# A nanobody interface on a DUF3703 protein

The site considered here, on a DUF3703 domain-containing protein from Actinomycetes, is mostly helical and rich in alanine and threonine, with leucines and charged residues among them. Small side chains offer little to grip, and charged ones are costly to bury without a partner. A binder, in this case a nanobody (VHH), has to cope with both.

Target sequence: MITRTLGRRMPPTVRAALDAELATARTATEASTAWRAAERAHILSQPWPWPHTVVHAAMLRRALRERDRVEAVGQVIRLAVAGPGSALGRYPTGNTGRARVPLTQPMPIPADLAALLASASGTKAEPVS

Starting nanobody: EVQLVESGGGVVQPGGSLRLSCAASGFTISKYYNYWYRQAAGIERELIASISPLGVTSYVKSVKGRFTISRDNSENTMYLQMNSLRAEDTGLYYCATIAPTGSSPDFRLHWGQGTLVTVSS

The two are predicted to dock like this:
């Protein structure tokens, strides 16, 4: 059976949202706003190896800037596994990507992101949960 | 009840300009992701521009530098300023928003009915 979505290429609507959330994560003055944006970017990026890896790089950069050692170590680990996980379809759907969240924990996708993903492309088979 | 109404379409010569409007009702336009799509005859709608709740804009390559998305929150209205129009810009232009339908957790993509833009020499 062929891949049921165009999983190799991120749909434009998802790309636009990802880029917007990453821009917010870079520029927000409040850490909570920046991390919420990064977490949303992570959720959007999970099906695609390169975007998923880029989001973890952004999270690592922020963790280092904040001198958050637990977050930074966790992001190094996630940076190493994100690409392969996305490529194999083995990622915990909806996970925020934060180091203090278990690496394999599936989480509910925020309703607006779920609607965006559903409207932009066919739903991939659930790779987890 | 969520409604989006496009206006401002018309016939224009190549190189001309148009400004499309998308009036929103039933929700606050600045709280959600907002989009402009266009549809040429016989093909699927394509995303051409977006604006995030925090005002971050994005454009597809074919319109970047020529089209500008903006919002006027006091009028609860989104705009698309289209400059340097080309024949390939001809099509039906839709605004769209990811917003709740009143049922939690039911967000969905809401569409306007479209406004026709024709670029002909």
């Amino acid at each position: 059976m062929i891949t049921r979505t165009l999983g190799r290429r991120m749909p434009p609507t998802v790309r636009a949202a990802l880029d917007a959330e990453l821009a917010t994560a870079r520029t927000a003055t409040e850490a909570s706003t920046a991390w919420r944006a990064a977490e949303r970017a992570h959720i959007l990026s999970q099906p695609w190896p390169w975007p998923h890896t880029v989001v973890h790089a952004a999270m690592l950069r922020r963790a280092l800037r904040e001198r958050d050692r637990v977050e930074a170590v966790g992001q190094v680990i996630r940076l190493a596994v994100a690409g392969p996980g996305s490529a194999l379809g083995r990622y915990p759907t909806g996970n925020t990507g934060r180091a203090r969240v278990p690496l394999t924990q599936p989480m509910p996708i925020p309703a607006d992101l779920a609607a965006l993903l559903a409207s932009a492309s066919g739903t991939k088979a659930e790779p987890v949960s | 009840e969520v409604q989006l109404v496009e206006s401002g379409g018309g016939v224009v010569q190549p190189g001309g300009s148009l400004r499309l409007s998308c009036a929103a009702s039933g929700f606050t336009i600045s709280k959600y992701y907002n989009y402009w799509y266009r549809q040429a005859a016989g093909i699927e709608r394509e995303l051409i521009a977006s604006i995030s709740p925090l005002g971050v804009t994005s454009y597809v390559k074919s319109v970047k530098g020529r089209f500008t998305i903006s919002r006027d929150n006091s009028e609860n209205t989104m705009y698309l300023q289209m400059n340097s129009l080309r024949a390939e810009d001809t099509g039906l232009y839709y605004c769209a928003t990811i917003a709740p339908t009143g049922s939690s957790p039911d967000f969905r993509l809401h569409w306007g009915q479209g406004t026709l833009v024709t670029v002909s020499s």

All structures and binding effects described here are computed, not measured. Residues are numbered sequentially along each chain, not by an antibody scheme. Each design adds binder mutations to the incumbent, the best design so far, and is compared with it.

## The binder's sheet face and loop bases

Y35R, in CDR1, gives a poorer predicted binder than the starting design. Binder Y35 only grazes target L116, and the arginine variant has no reliably modelled placement. A positive charge may be unwelcome beside a leucine, but so faint a contact does not establish the cause.

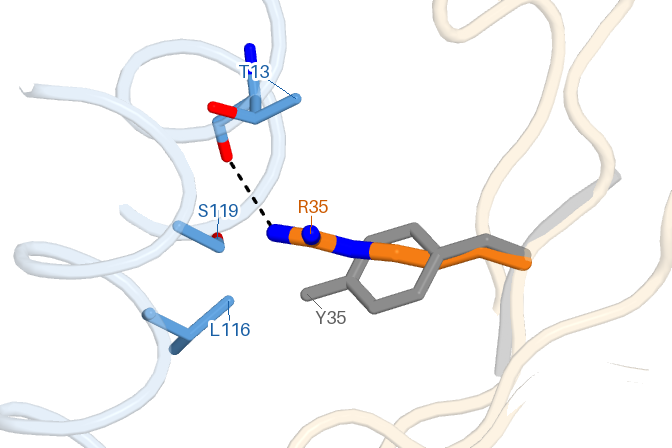
Y35R is shown with target T13, L116 and S119, with the old side chain gray, the new one orange and target residues blue, as in all the close-ups. In every panel, a dashed line is a polar contact in that particular model; the discussion ignores those that don't recur across predictions.

With L109Q, in CDR3, predicted affinity decreases. The leucine rests against target S119, whereas the glutamine variant cannot be positioned with confidence. An amide could in principle hydrogen-bond to serine, but nonpolar packing seems to be worth more here.

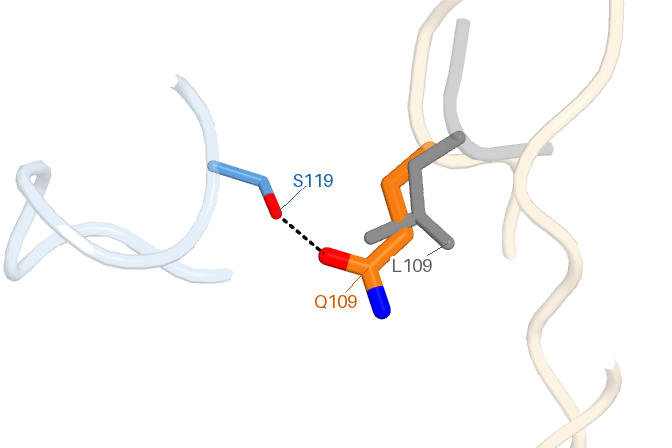
L109Q is shown beside target S119.

The CDR2 mutation S58A ranks worse. Binder S58 makes marginal contact with target A16, and once its hydroxyl is removed the binding geometry is uncertain. The contacts do not explain the loss.

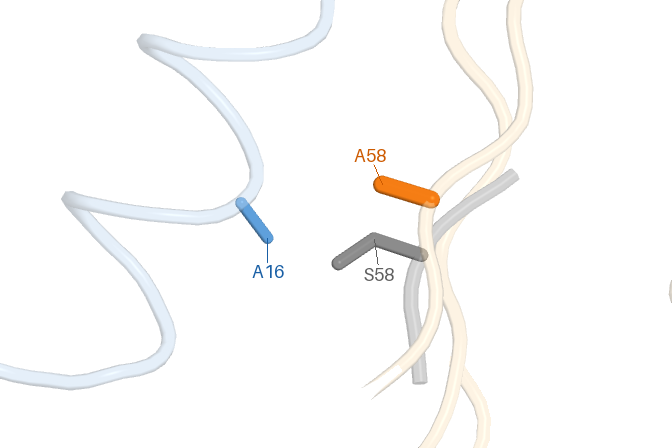
S58A is shown beside target A16.

## Around the target helix from A16 to T24

S52I+L54N+S58F, all in CDR2, is predicted to be strongly deleterious. In the incumbent, binder L54 lies against target T24, while binder S52 and S58 brush target A20 and A16, respectively. The variant yields no dependable model of the complex. Two bulky replacements for serine might crowd the helix, or asparagine might give up the leucine's packing, but the effects cannot be separated.

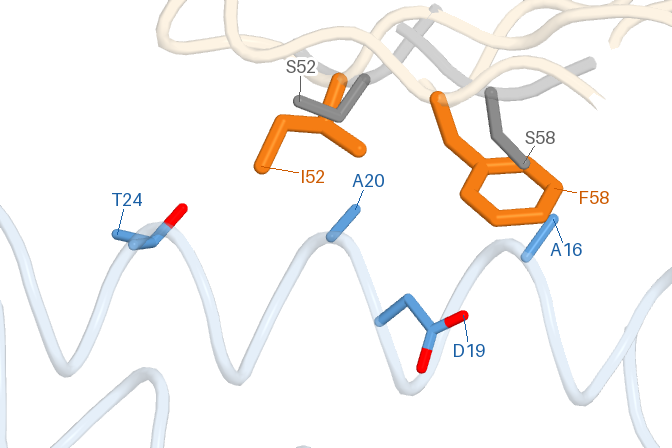
S58F and S52I are shown with target A16, D19, A20 and T24.

Y33F, in CDR1, makes a much poorer predicted binder. Binder Y33 covers target A17 and hydrogen-bonds to target E21, and with phenylalanine no trustworthy pose emerges. Since only the hydroxyl is removed, its bond to the carboxylate is probably an anchor of the interface.

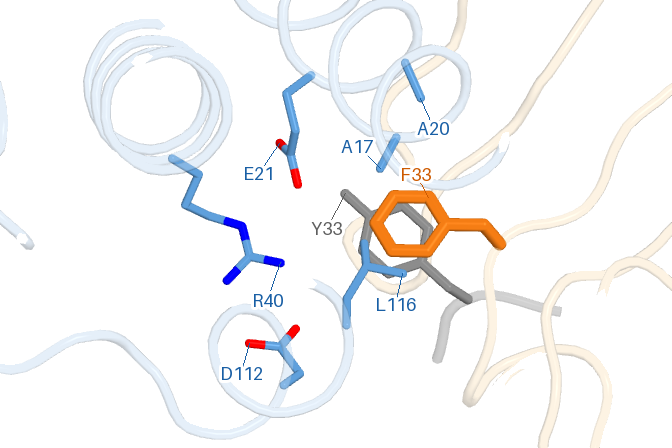
Y33F is shown among target A17, A20, E21, R40, D112 and L116.

For V56E, in CDR2, predicted affinity decreases sharply. Valine sits against target A20 and A23, while the glutamate variant's placement is unresolved. Alanine methyl groups cannot replace the water that a carboxylate sheds on burial, which is a likely reason for the penalty.

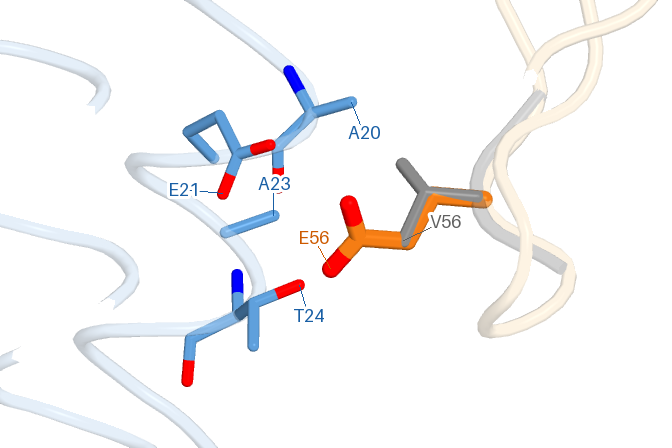
V56E, with the variant laid onto the earlier design's pose, is shown with target A20, E21, A23 and T24.

Back in CDR1, Y33I is far inferior by the score. Isoleucine has neither the ring that tyrosine brings to target A17 nor a donor for target E21, and no convincing complex is modelled. Together with the phenylalanine result, this suggests that hydrophobicity alone is not enough at binder position 33.

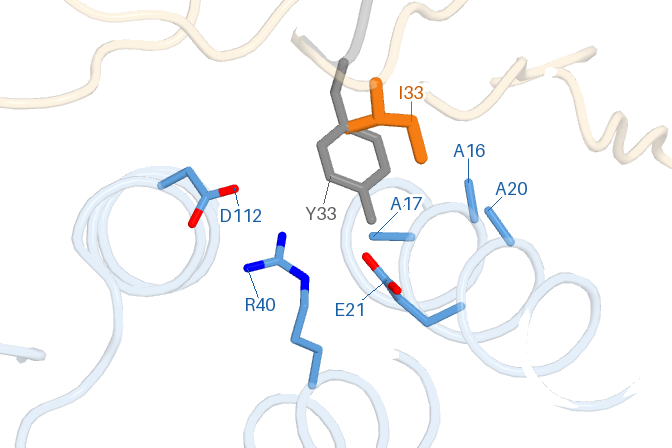
Y33I is shown among target A16, A17, A20, E21, R40 and D112.

S50D, in CDR2, ranks far worse. The serine just reaches target A16, and the aspartate variant has no well-defined binding mode. As at binder position 56, an acid facing an alanine probably loses hydration and gets nothing in return.

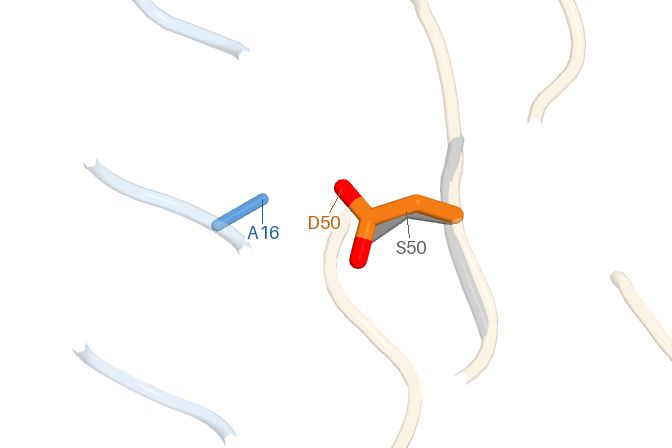
S50D, with the variant laid onto the earlier design's pose, is shown beside target A16.

S50I+S58F+F107K, spanning CDR2 and CDR3, is a far poorer predicted binder. Both serines originally skim target A16, and binder F107 leans on target A111 and D112. Lysine might seem a natural partner for that aspartate, but the variant's pose is too uncertain to show any pairing. Crowding in CDR2 and loss of the CDR3 ring are both possible causes. The starting design remains the incumbent.

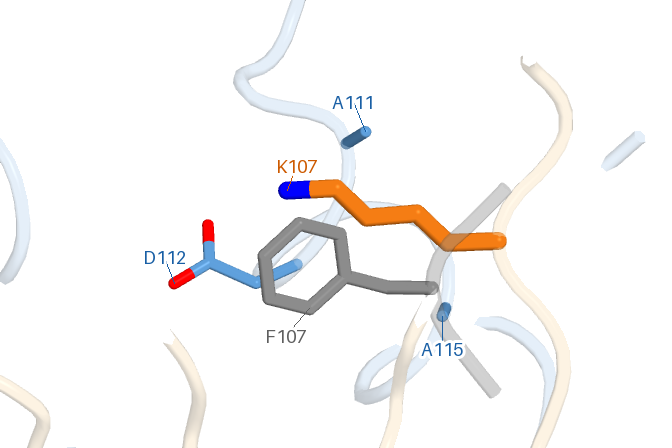
F107K is shown with target A111, D112 and A115.

## The edges near target A111 and T24

P105D, in CDR3, is predicted to be beneficial. Proline and aspartate alike make only glancing contact with target A111, but elsewhere binder Y33 gains a hydrogen bond to target R40. The benefit may therefore be indirect, with removal of proline's backbone constraint letting the binder settle differently. P105D is carried forward.

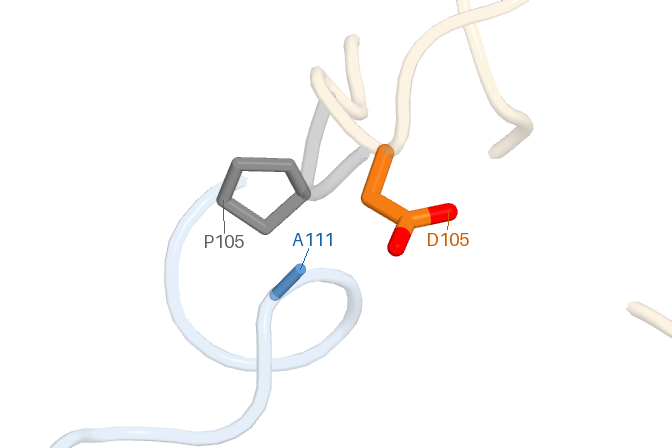
P105D is shown beside target A111.

With L54H, in CDR2, predicted affinity increases. In the current incumbent the leucine scarcely reaches target T24. Histidine packs against that threonine, and binder V56 picks up contact with target A23. A flat, partly polar ring plausibly suits threonine's mix of methyl and hydroxyl groups. L54H joins P105D in the incumbent.

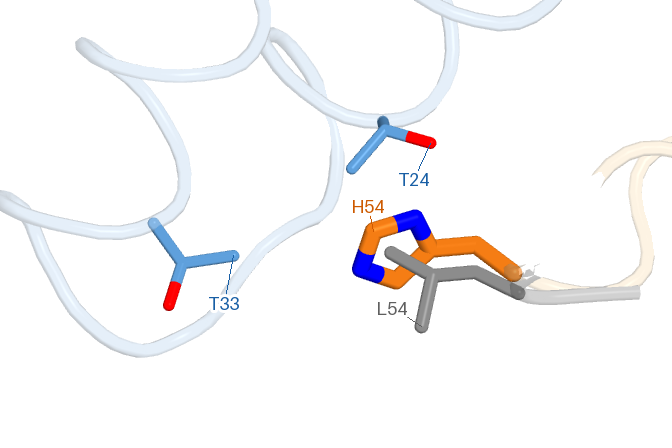
L54H is shown with target T24 and T33.

## The patches around target A16 and A115

S50V, in CDR2, is far inferior by the score. Valine packs against target A16, which serine only grazes, and binder V56 gains contact with target T24. These additions do not explain the outcome, and they show that more contact need not improve a prediction. The incumbent keeps its serine.

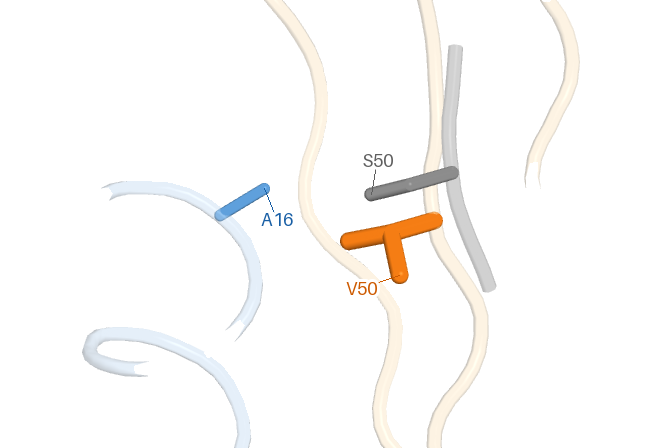
S50V is shown beside target A16.

K31D+S50V+F107Y, with a mutation in each CDR, gives a better predicted binder. Binder K31 has no consistent partner, whereas D31 lightly touches target D112. Binder V50 again sits on target A16, and the ring at binder position 107 moves from target A111 and D112 to A115 and A118.

The pose shifts as well. Binder Y32 now meets target A115, binder Y33 reaches target L113, and binder Y35 hydrogen-bonds to the backbone of target T13. In exchange, binder H54, V56 and I98 lose their packing with target T24, A23 and D112, respectively. The gain may come from this reseating, and the comparison credits no single mutation. All three are carried forward.

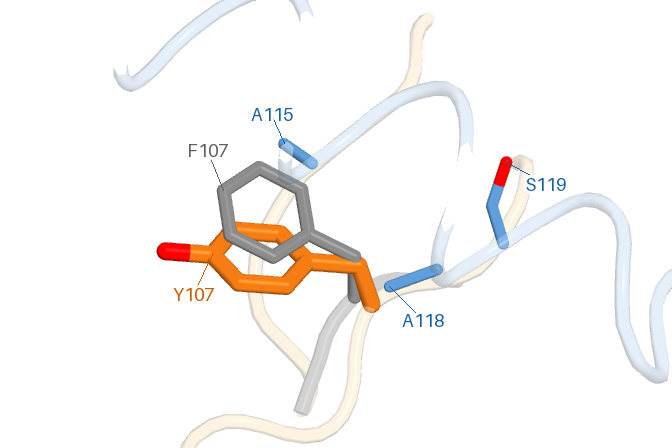
F107Y, with the old binder laid onto the new pose, is shown with target A115, A118 and S119.

The CDR2 reversion V50S ranks worse. Contact with target A16 fades to a light touch and the pose shifts again. The contacts just gained by binder Y32, Y33 and Y35 disappear, and those lost by binder H54, V56 and I98 return. Valine therefore helps alongside D31 and Y107, although it is strongly disfavored without them. It probably supports the new seating only together with one or both of those partners. The incumbent keeps V50.

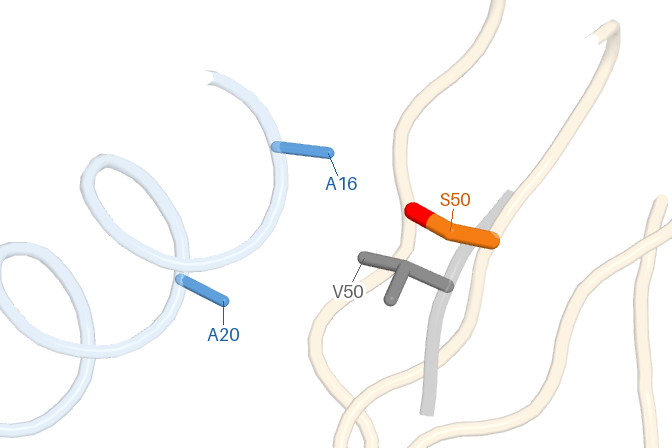
V50S is shown with target A16 and A20.

Y32I+Y35T+Y107V, across CDR1 and CDR3, is predicted to be highly deleterious. In the incumbent, binder Y32 and Y107 share target A115, Y107 also covers target A118, and binder Y35 both rests on target T13 and bonds to its backbone. The variant cannot be placed reliably. Shorter, β-branched side chains probably fail to span the same gaps, though the cost of each mutation is unknown. None is kept.

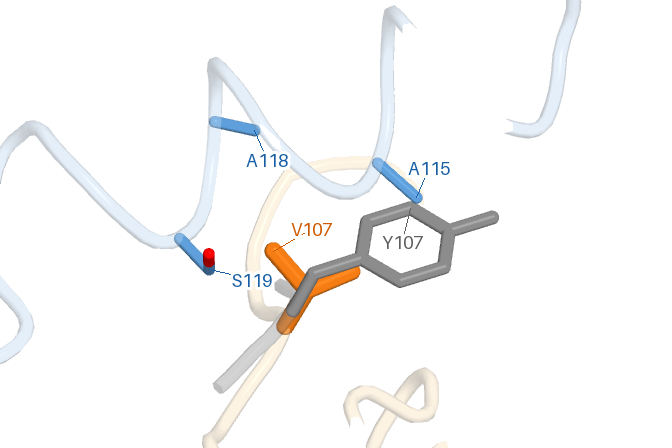
Y107V, with the variant laid onto the earlier design's pose, is shown with target A115, A118 and S119.

## The interface as a whole

The best design overall carries K31D+S50V+L54H+P105D+F107Y. It ranks far better than the starting nanobody, and its interface is predicted with confidence.

Final sequence: EVQLVESGGGVVQPGGSLRLSCAASGFTISDYYNYWYRQAAGIERELIAVISPHGVTSYVKSVKGRFTISRDNSENTMYLQMNSLRAEDTGLYYCATIAPTGSSDDYRLHWGQGTLVTVSS

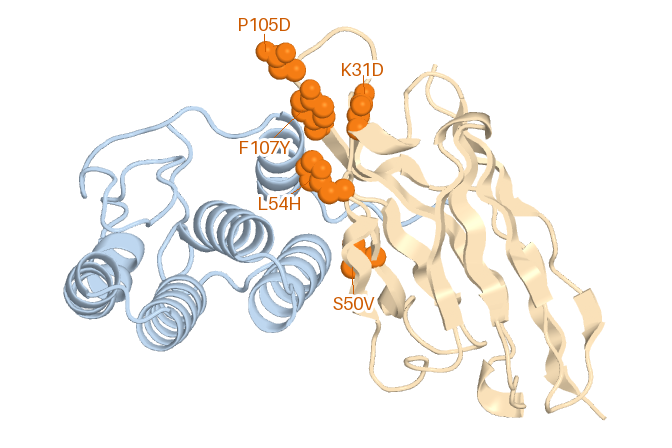
The whole final complex is shown with the target pale blue, the binder pale orange and the side chains that differ from the start as orange spheres.

The predictions favor a binder that covers this target's alanines with nonpolar surface and uses tyrosine hydroxyls for polar contacts. The clearest preference is for tyrosine at binder position 33, which packs against target A17, L113 and L116 and hydrogen-bonds to target E21 and R40.

Along the target helix from P12 to T24, the favored side chains are uncharged. Binder Y35 bonds to the backbone of target T13, framework L47 covers target P12, T13 and A16, and binder L109 also lies on target T13. Compact binder residues V50, V56 and S58 fit against target A16, A20 and T24.

On the target helix from D112 to S119, aromatic binder Y32 and Y107 and aliphatic I98 gather around target A115, while binder P53 meets target D112. Framework R45 and W111 rest on target P127. These contacts appear in the model but are not tested individually. Aspartate at binder position 105 and histidine at 54 are each favored when introduced, although the histidine's packing does not survive the change of pose.

The predictions disfavor removing the hydroxyl of binder Y33 or S58, placing acids at 50 or 56, introducing arginine at 35 or glutamine at 109, and shortening the tyrosines at 32, 35 and 107 together. They favor valine at 50 when it comes with K31D+F107Y, and argue against adding it alone.